# Nanobody mutations against an IS66 Orf2-like protein

Target, an IS66 Orf2-like protein from Planctomycetia: MIALTGSLRVFVCTQPADMRRSFDGLCGMAQNLMKQDPLSGHLFLFRNRNRDRLKILYWNNDGLVIWYKRLEQGTWQVPWRAPHFLIQML

Starting nanobody: DVQLVESGGGLVQPGGSLRLSCAASESISSWDLLAWYRQGPGEQRELVAVIFSSGRTLYADSVKGRFTISRDNAKNMVYLLMSNLRPEDTAVYYCNRLLADPWGQGTQVTVSS

Predicted starting complex, target first:
């Protein structure tokens, strides 16, 4: 079985991320903590300790992109029922 | 509970085009991450395309250049425009928020000559 070549996956970091981290810092977390390739084209999700801030790091054709949002009320939730092969908690 | 209704699937020949639609039972304007997934015969469900609230999009490599995800917050709709379809695109297609349950029934796309 060819392992999901050409697929798009979501990896959620279980450790809180310091939101002062930017491209290199979050790549370091993806590589060293999550054991994944941040240049793979997959989505890497990082929340702060309070979980009111979410950064999504991904490689698009020519560069790294960070999507960043702060909730003014509530927290970023990850559904526990999500299929493990689509959304992986690392 | 949120309900999602996918539609627009059907039988199409290789090289053909289809536009899939997804209607949500509540407003999608606050949904930051919307996605299309698919599940082929005997395969695991895979993520096909993502659209962020910013309008940015991402695609699985297997569909880049052929598929386009879009959203219309005013009409409460998510779309997947599929072109240059191939037999390998045969699957049930689902829409959802990237980080959410539940799932709709999906819409069948069959690419066969």
């Amino acid at each position: 079985m060819i392992a999901l070549t050409g697929s798009l996956r979501v990896f959620v970091c279980t450790q809180p991320a310091d939101m002062r981290r930017s491209f290199d810092g979050l790549c370091g977390m993806a590589q060293n903590l999550m054991k994944q390739d941040p240049l793979s084209g997959h989505l890497f999700l990082f929340r702060n300790r309070n979980r009111d801030r979410l950064k999504i790091l991904y490689w698009n054709n020519d560069g790294l992109v960070i999507w960043y949002k702060r909730l003014e009320q509530g927290t970023w939730q990850v559904p526990w029922r999500a299929p493990h092969f689509l959304i992986q908690m690392l | 509970d949120v309900q999602l209704v996918e539609s627009g699937g059907g039988l199409v020949q290789p090289g053909g085009s289809l536009r899939l639609s997804c209607a949500a039972s509540e407003s999608i304007s606050s949904w930051d991450l919307l996605a299309w997934y698919r599940q082929g015969p005997g395969e695991q469900r895979e993520l096909v395309a993502v659209i962020f609230s910013s309008g940015r999009t991402l695609y699985a490599d297997s569909v880049k250049g052929r598929f386009t995800i879009s959203r219309d917050n005013a009409k409460n709709m998510v779309y997947l425009l599929m072109s240059n379809l191939r037999p390998e695109d045969t699957a049930v297609y689902y829409c959802n928020r990237l980080l959410a349950d539940p799932w709709g029934q999906g819409t069948q796309v069959t690419v066969s000559s």

The site was a largely hydrophobic face of target strands and adjoining loops. The nanobody's CDR1 and CDR2 covered target Ile56, Tyr58 and Trp67, and its Asp32 formed a salt bridge with target Lys69. CDR3 reached target Val10, Leu45 and Pro79, while the framework met target Leu8, Phe85 and Leu86.

All structures and binding effects here were computed, not measured. Numbering is sequential along each chain, rather than by an antibody scheme. Each candidate was built from and compared with the reference, the best design so far, and every mutation was in the nanobody.

## Phe52→Leu/Leu58→Pro/Ala100→Gly

Predicted binding was improved, and this candidate became the reference. In CDR2, Leu52 kept target Tyr58 and Trp67 but lost Ile56, while Pro58 retained target Leu43 and Tyr58. Gly100 in CDR3, like alanine, only grazed target Pro79. The contacts did not explain the gain, though proline may have stiffened the backbone.

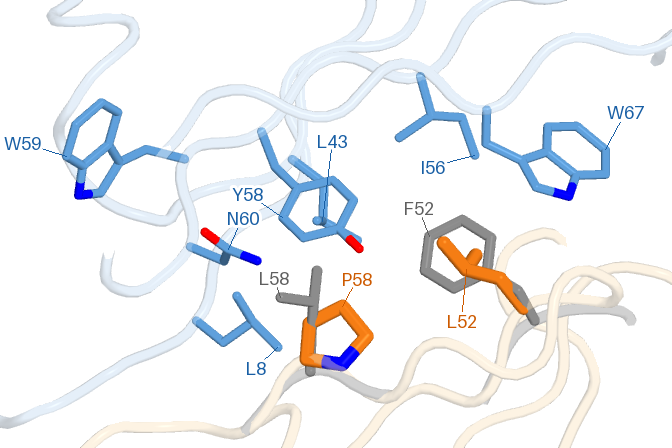
Phe52→Leu/Leu58→Pro near target Leu43, Ile56, Tyr58 and Trp67, with old side chains gray, new ones orange and target residues blue. In every panel, a dashed line is a polar contact in that particular model; the description keeps to bonds found in a majority of the models.

## Leu52→Phe/Pro58→Asn/Leu99→Tyr

These mutations were predicted to impair binding severely. No reliable placement emerged. All three residues had made hydrophobic contacts, including CDR3's Leu99 with target Leu45, so added bulk or polarity could have been responsible.

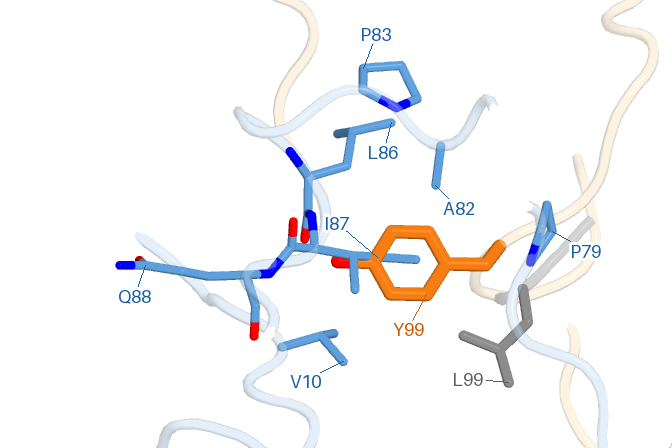
Leu99→Tyr, overlaid on the reference pose, near target Val10, Pro79 and Ile87.

## Leu52→Ser/Asp101→Tyr

The pair was predicted to be strongly deleterious. The complex could not be modelled with confidence. Serine would offer little of Leu52's hydrophobic cover for target Tyr58 and Trp67, whereas CDR3's Asp101 had only skirted target Pro79 and Arg81.

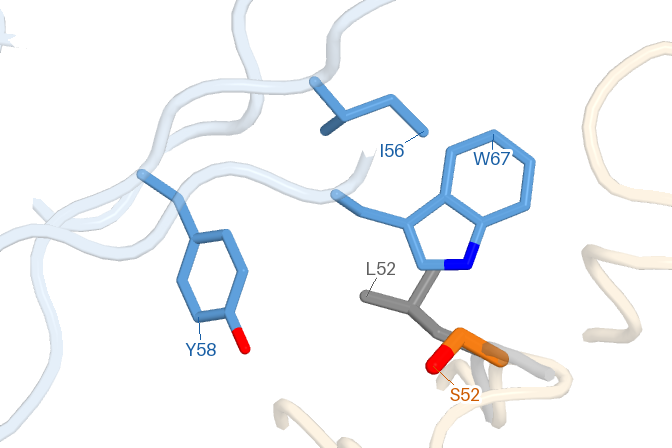
Leu52→Ser, overlaid on the reference pose, near target Ile56, Tyr58 and Trp67.

## Ser30→Asp/Ser54→Thr/Leu98→Thr

Predicted binding was greatly reduced. The binding geometry was uncertain. The serines had been marginal, near target Lys69 and Trp67 respectively, but CDR3's Leu98 had rested against target Val10, where a shorter, polar threonine plausibly fitted poorly.

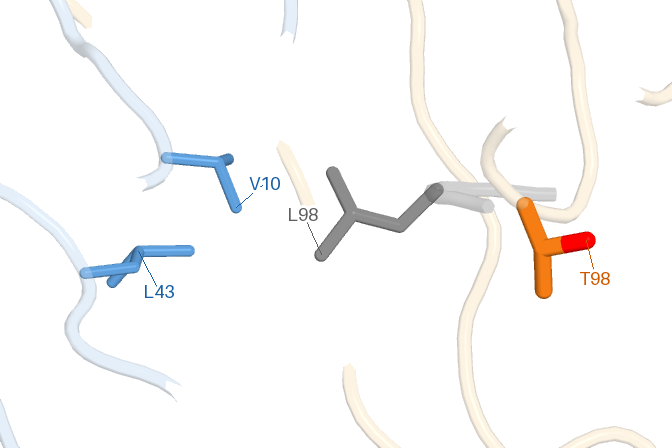
Leu98→Thr, overlaid on the reference pose, near target Val10 and Leu43.

## Ser53→Lys/Leu98→Val/Gly100→Arg

This set was predicted to destabilize the complex substantially. No dependable pose was found. Valine stayed hydrophobic but may have fallen short of target Val10. The candidate also added positive charges at Ser53, which had hydrogen-bonded to target Trp67, and beside target Pro79.

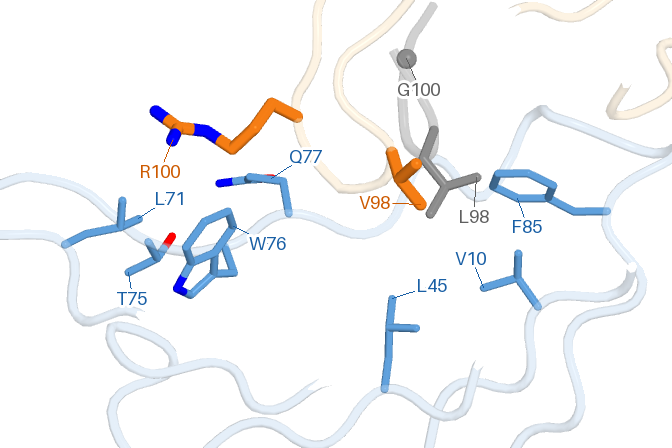
Leu98→Val/Gly100→Arg near target Val10, Leu45, Trp76 and Gln77.

## Arg56→Met/Gly100→Ala

The pair was predicted to be beneficial and was carried forward. Met56 in CDR2 kept arginine's contact with target Val65 and added Tyr58, suggesting that an uncharged, flexible chain suited this patch. Ala100 remained peripheral, and framework Trp103 lost target Leu86.

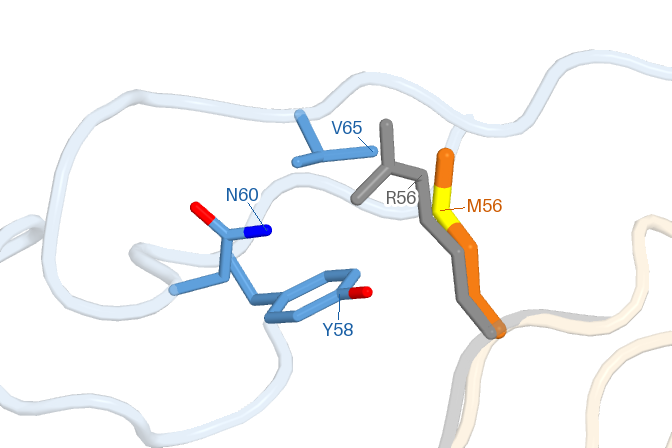
Arg56→Met near target Tyr58, Asn60 and Val65.

## Leu52→Phe/Pro58→Asn

Predicted binding was reduced. Phe52 added target Ile56 and Tyr58 to its Trp67 contact, but Met56 lost target Tyr58. Asn58 gave up target Leu43 and hydrogen-bonded to the target's Gly41 backbone, perhaps a poor exchange for hydrophobic contact.

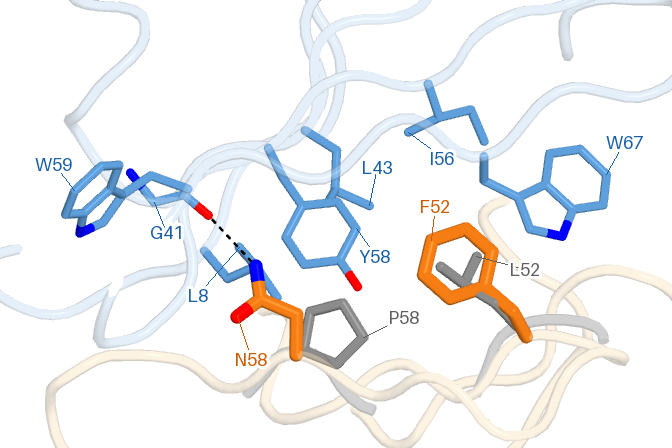
Leu52→Phe/Pro58→Asn near target Gly41, Leu43, Tyr58 and Trp67.

## Asp32→Gly/Asp101→Tyr

A large loss of binding was predicted. The nanobody's placement was unresolved. Glycine removed the side chain that lay against target Trp67 and paired with Lys69, a likely cost, although Tyr101 had also appeared in an earlier steep decline.

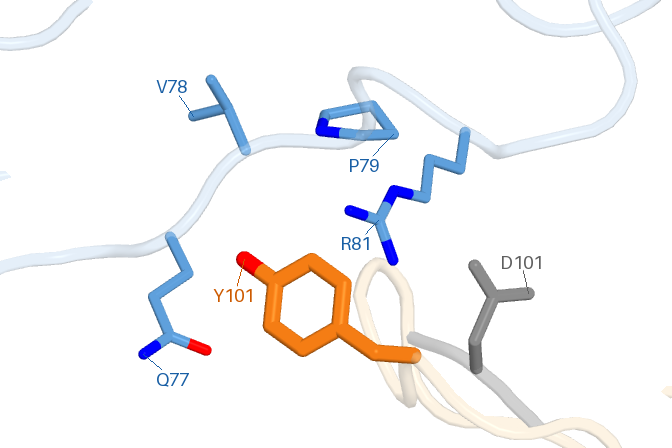
Asp101→Tyr near target Gln77, Pro79 and Arg81.

## Leu52→Phe/Leu99→Tyr/Ala100→Gly

Predicted binding was essentially unchanged, and the reference stayed. Phe52 gained target Ile56, and Trp103 recovered target Leu86. Tyr99 kept target Pro79 but lost Leu45, Gly100 made no steady contact, and Ser53 lost its hydrogen bond to target Trp67. These shifts may have cancelled out.

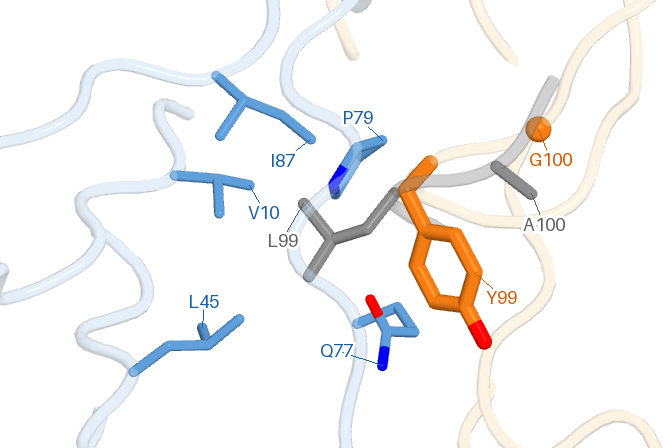
Leu99→Tyr/Ala100→Gly near target Leu45, Pro79 and Ile87.

## Leu52→Phe/Pro58→Asn/Leu99→Tyr

On the Met56-containing reference, this combination was again predicted to be strongly deleterious. Asn58 traded target Leu43 for backbone hydrogen bonds to Gly41 and Trp59. Tyr99 left target Leu45 while gaining Ala82, Pro83 and Ile87, and Ser53's hydrogen bond disappeared. The loss exceeded that of Leu52→Phe/Pro58→Asn, implicating tyrosine in this background.

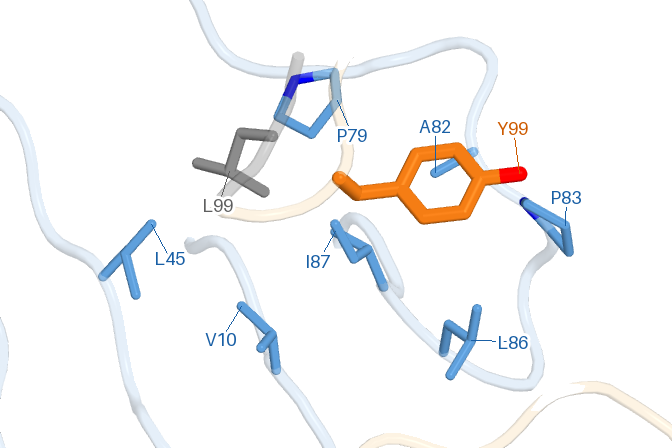
Leu99→Tyr near target Leu45, Pro79, Ala82, Pro83 and Ile87.

## Leu52→Met/Ser54→Asn/Pro58→Leu

These mutations were predicted to impair binding. Met52 added target Tyr58, Asn54 stayed at the fringe of target Trp67, and Leu58 kept proline's partners. The contacts offered no explanation, though proline's backbone restraint may have mattered.

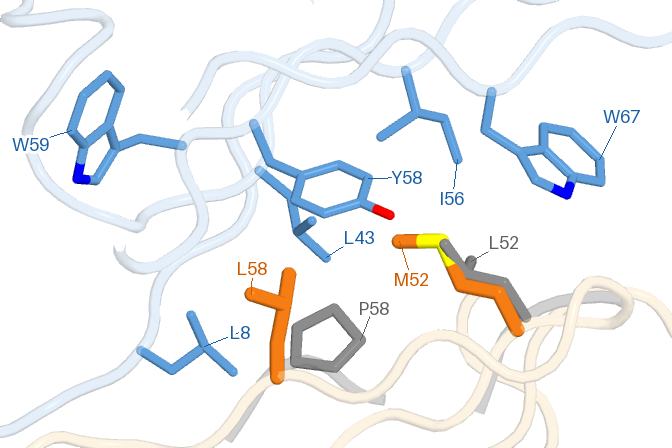
Leu52→Met/Pro58→Leu near target Leu43, Tyr58 and Trp67.

## Pro58→Thr/Leu99→Pro

Predicted binding was sharply reduced. No trustworthy arrangement resulted. Threonine would bring polarity beside target Leu43, while proline could bend CDR3 and lacks Leu99's reach toward target Leu45.

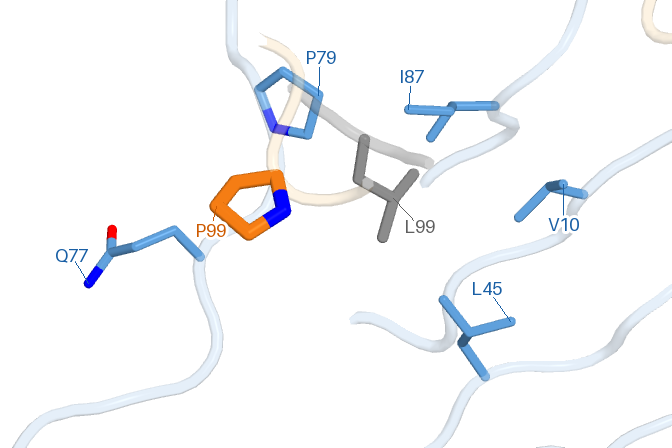
Leu99→Pro, overlaid on the reference pose, near target Leu45, Gln77 and Pro79.

## Ser53→Arg/Ser54→Gly/Ala100→Gly

This set was predicted to stabilize the complex and became the reference. Arg53 made a backbone hydrogen bond with target Trp67, despite bringing its charge near target Lys69. Neither glycine made steady contact, and Met56 shifted from target Tyr58 to Trp67. Gly54 may have eased the CDR2 turn, but no mutation was isolated.

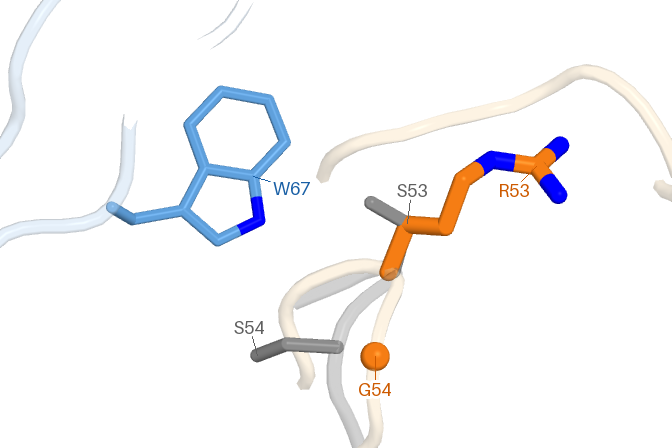
Ser53→Arg/Ser54→Gly beside target Trp67.

## Asp32→Leu/Leu98→Ala/Leu99→Lys

The candidate was predicted to impair binding greatly. Its pose remained uncertain. Leu32 could not form the salt bridge with target Lys69, Ala98 offered less surface to target Val10, and Lys99 put charge where leucine had met target Leu45 and Pro79.

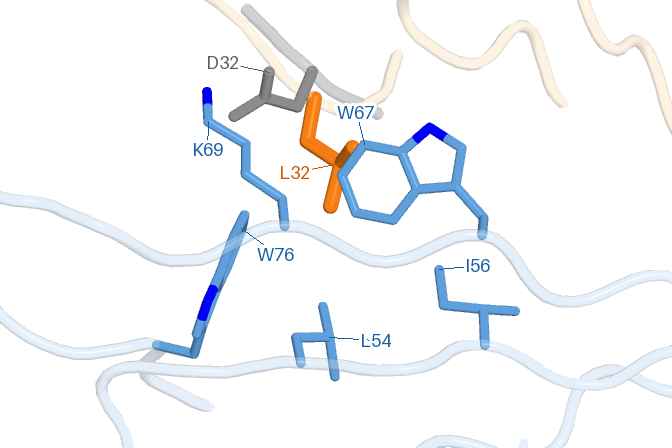
Asp32→Leu, overlaid on the reference pose, near target Trp67, Lys69 and Trp76.

## Arg53→Asp/Pro58→Leu

The pair was predicted to be deleterious. Asp53 kept the backbone hydrogen bond, rested against target Trp67 and removed the like charge near Lys69. Leu58 preserved proline's contacts. Leu99 lost target Pro79, but other contacts formed, leaving the cause unclear.

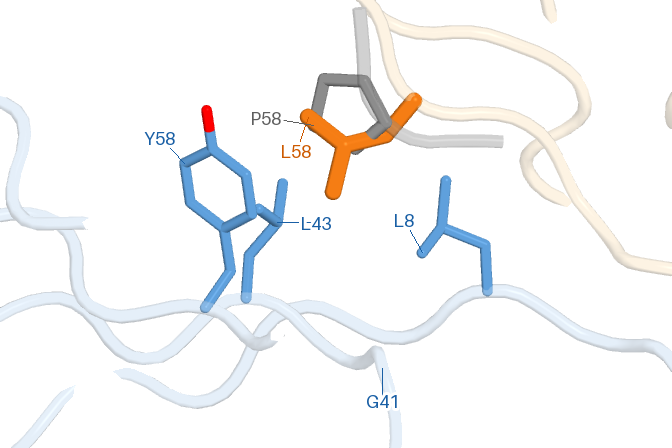
Pro58→Leu near target Leu8, Gly41, Leu43 and Tyr58.

## Arg53→Asn/Pro58→Leu/Tyr59→Arg

Predicted binding was reduced. Asn53 retained the backbone hydrogen bond, Arg59 only brushed target Leu8, as tyrosine had, and Met56 moved from target Trp67 to Tyr58. Leu58 again matched proline's contacts in a weaker candidate, hinting at a backbone effect.

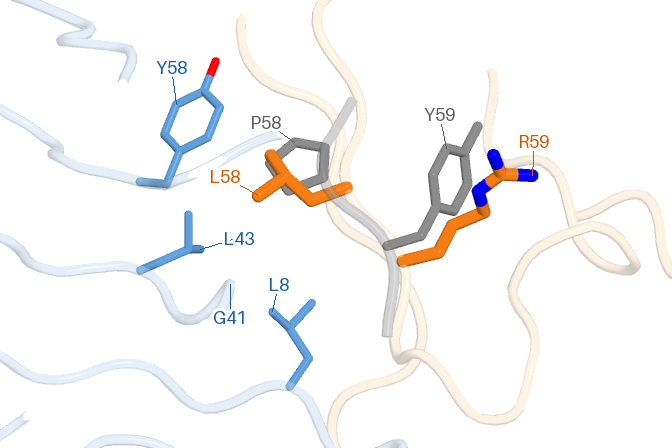
Pro58→Leu/Tyr59→Arg near target Leu8, Leu43 and Tyr58.

## Asp32→Asn/Met56→Thr

These mutations were predicted to destabilize the complex. Asn32 kept target Trp67, Lys69 and Trp76, but the salt bridge became a hydrogen bond. Thr56 exchanged hydrophobic contact with target Val65 and Trp67 for a hydrogen bond to Tyr58. Either trade could have been costly, and framework Ser62 also lost a hydrogen bond to target Gly6.

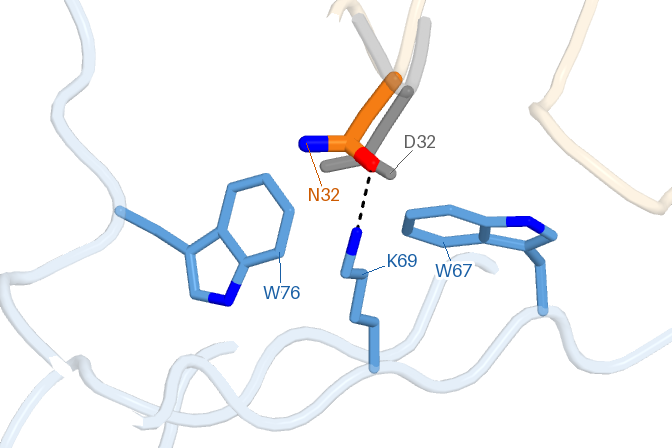
Asp32→Asn near target Trp67, Lys69 and Trp76.

## Arg53→Phe/Thr57→Val/Leu99→Trp

Predicted binding was greatly reduced. Phe53 preserved the backbone hydrogen bond, and Val57 remained marginal to target Tyr58. Trp99 kept target Leu45 and Pro79, added Gln77 and Val78, and hydrogen-bonded to the Gln77 backbone. These richer contacts did not explain the loss.

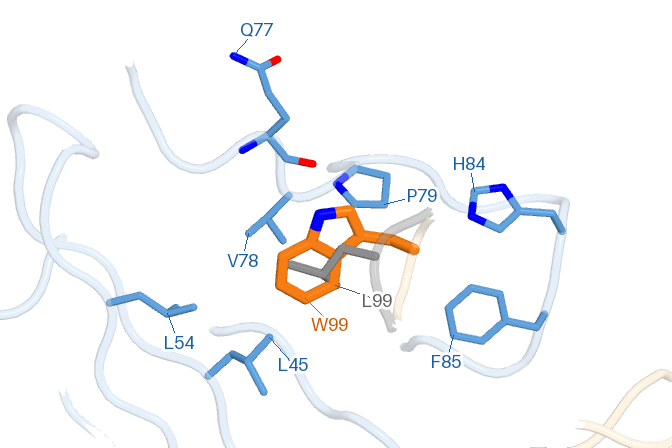
Leu99→Trp near target Leu45, Gln77, Val78 and Pro79.

## Phe52→Leu/Ser53→Arg/Ser54→Gly/Arg56→Met/Leu58→Pro/Ala100→Gly

The best design carried these mutations relative to the start. Its predicted binding was greatly improved, and its interface was modelled with confidence.

Final nanobody: DVQLVESGGGLVQPGGSLRLSCAASESISSWDLLAWYRQGPGEQRELVAVILRGGMTPYADSVKGRFTISRDNAKNMVYLLMSNLRPEDTAVYYCNRLLGDPWGQGTQVTVSS

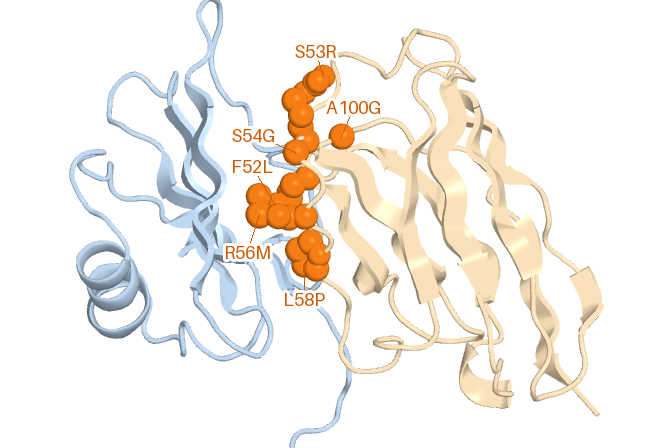
The final complex, with the target pale blue, the nanobody pale orange and mutated side chains as orange spheres.

The predictions favored hydrophobic cover of the strands: Leu33 and Leu52 at target Trp67, Met56 at target Val65 and Trp67, and Pro58 at target Leu43 and Tyr58. In CDR3 they favored Leu98 against target Val10 and Leu99 against target Leu45 and Pro79. The unmutated framework met target Gly6, Leu8, Phe85 and Leu86.

The favored polar anchors were acidic Asp32, paired with target Lys69, and the backbone hydrogen bond from position 53 to target Trp67. That bond survived several side chains, although the best design held arginine there, followed by glycine.

Because mutations always came in groups, individual preferences remain inferences. The predictions argued against neutralizing Asp32, shortening Leu98, replacing Pro58, or putting small polar residues at 52 or 56. Aromatics at 52 or 99 were at best neutral in the combinations tried, even when they reached more of the target.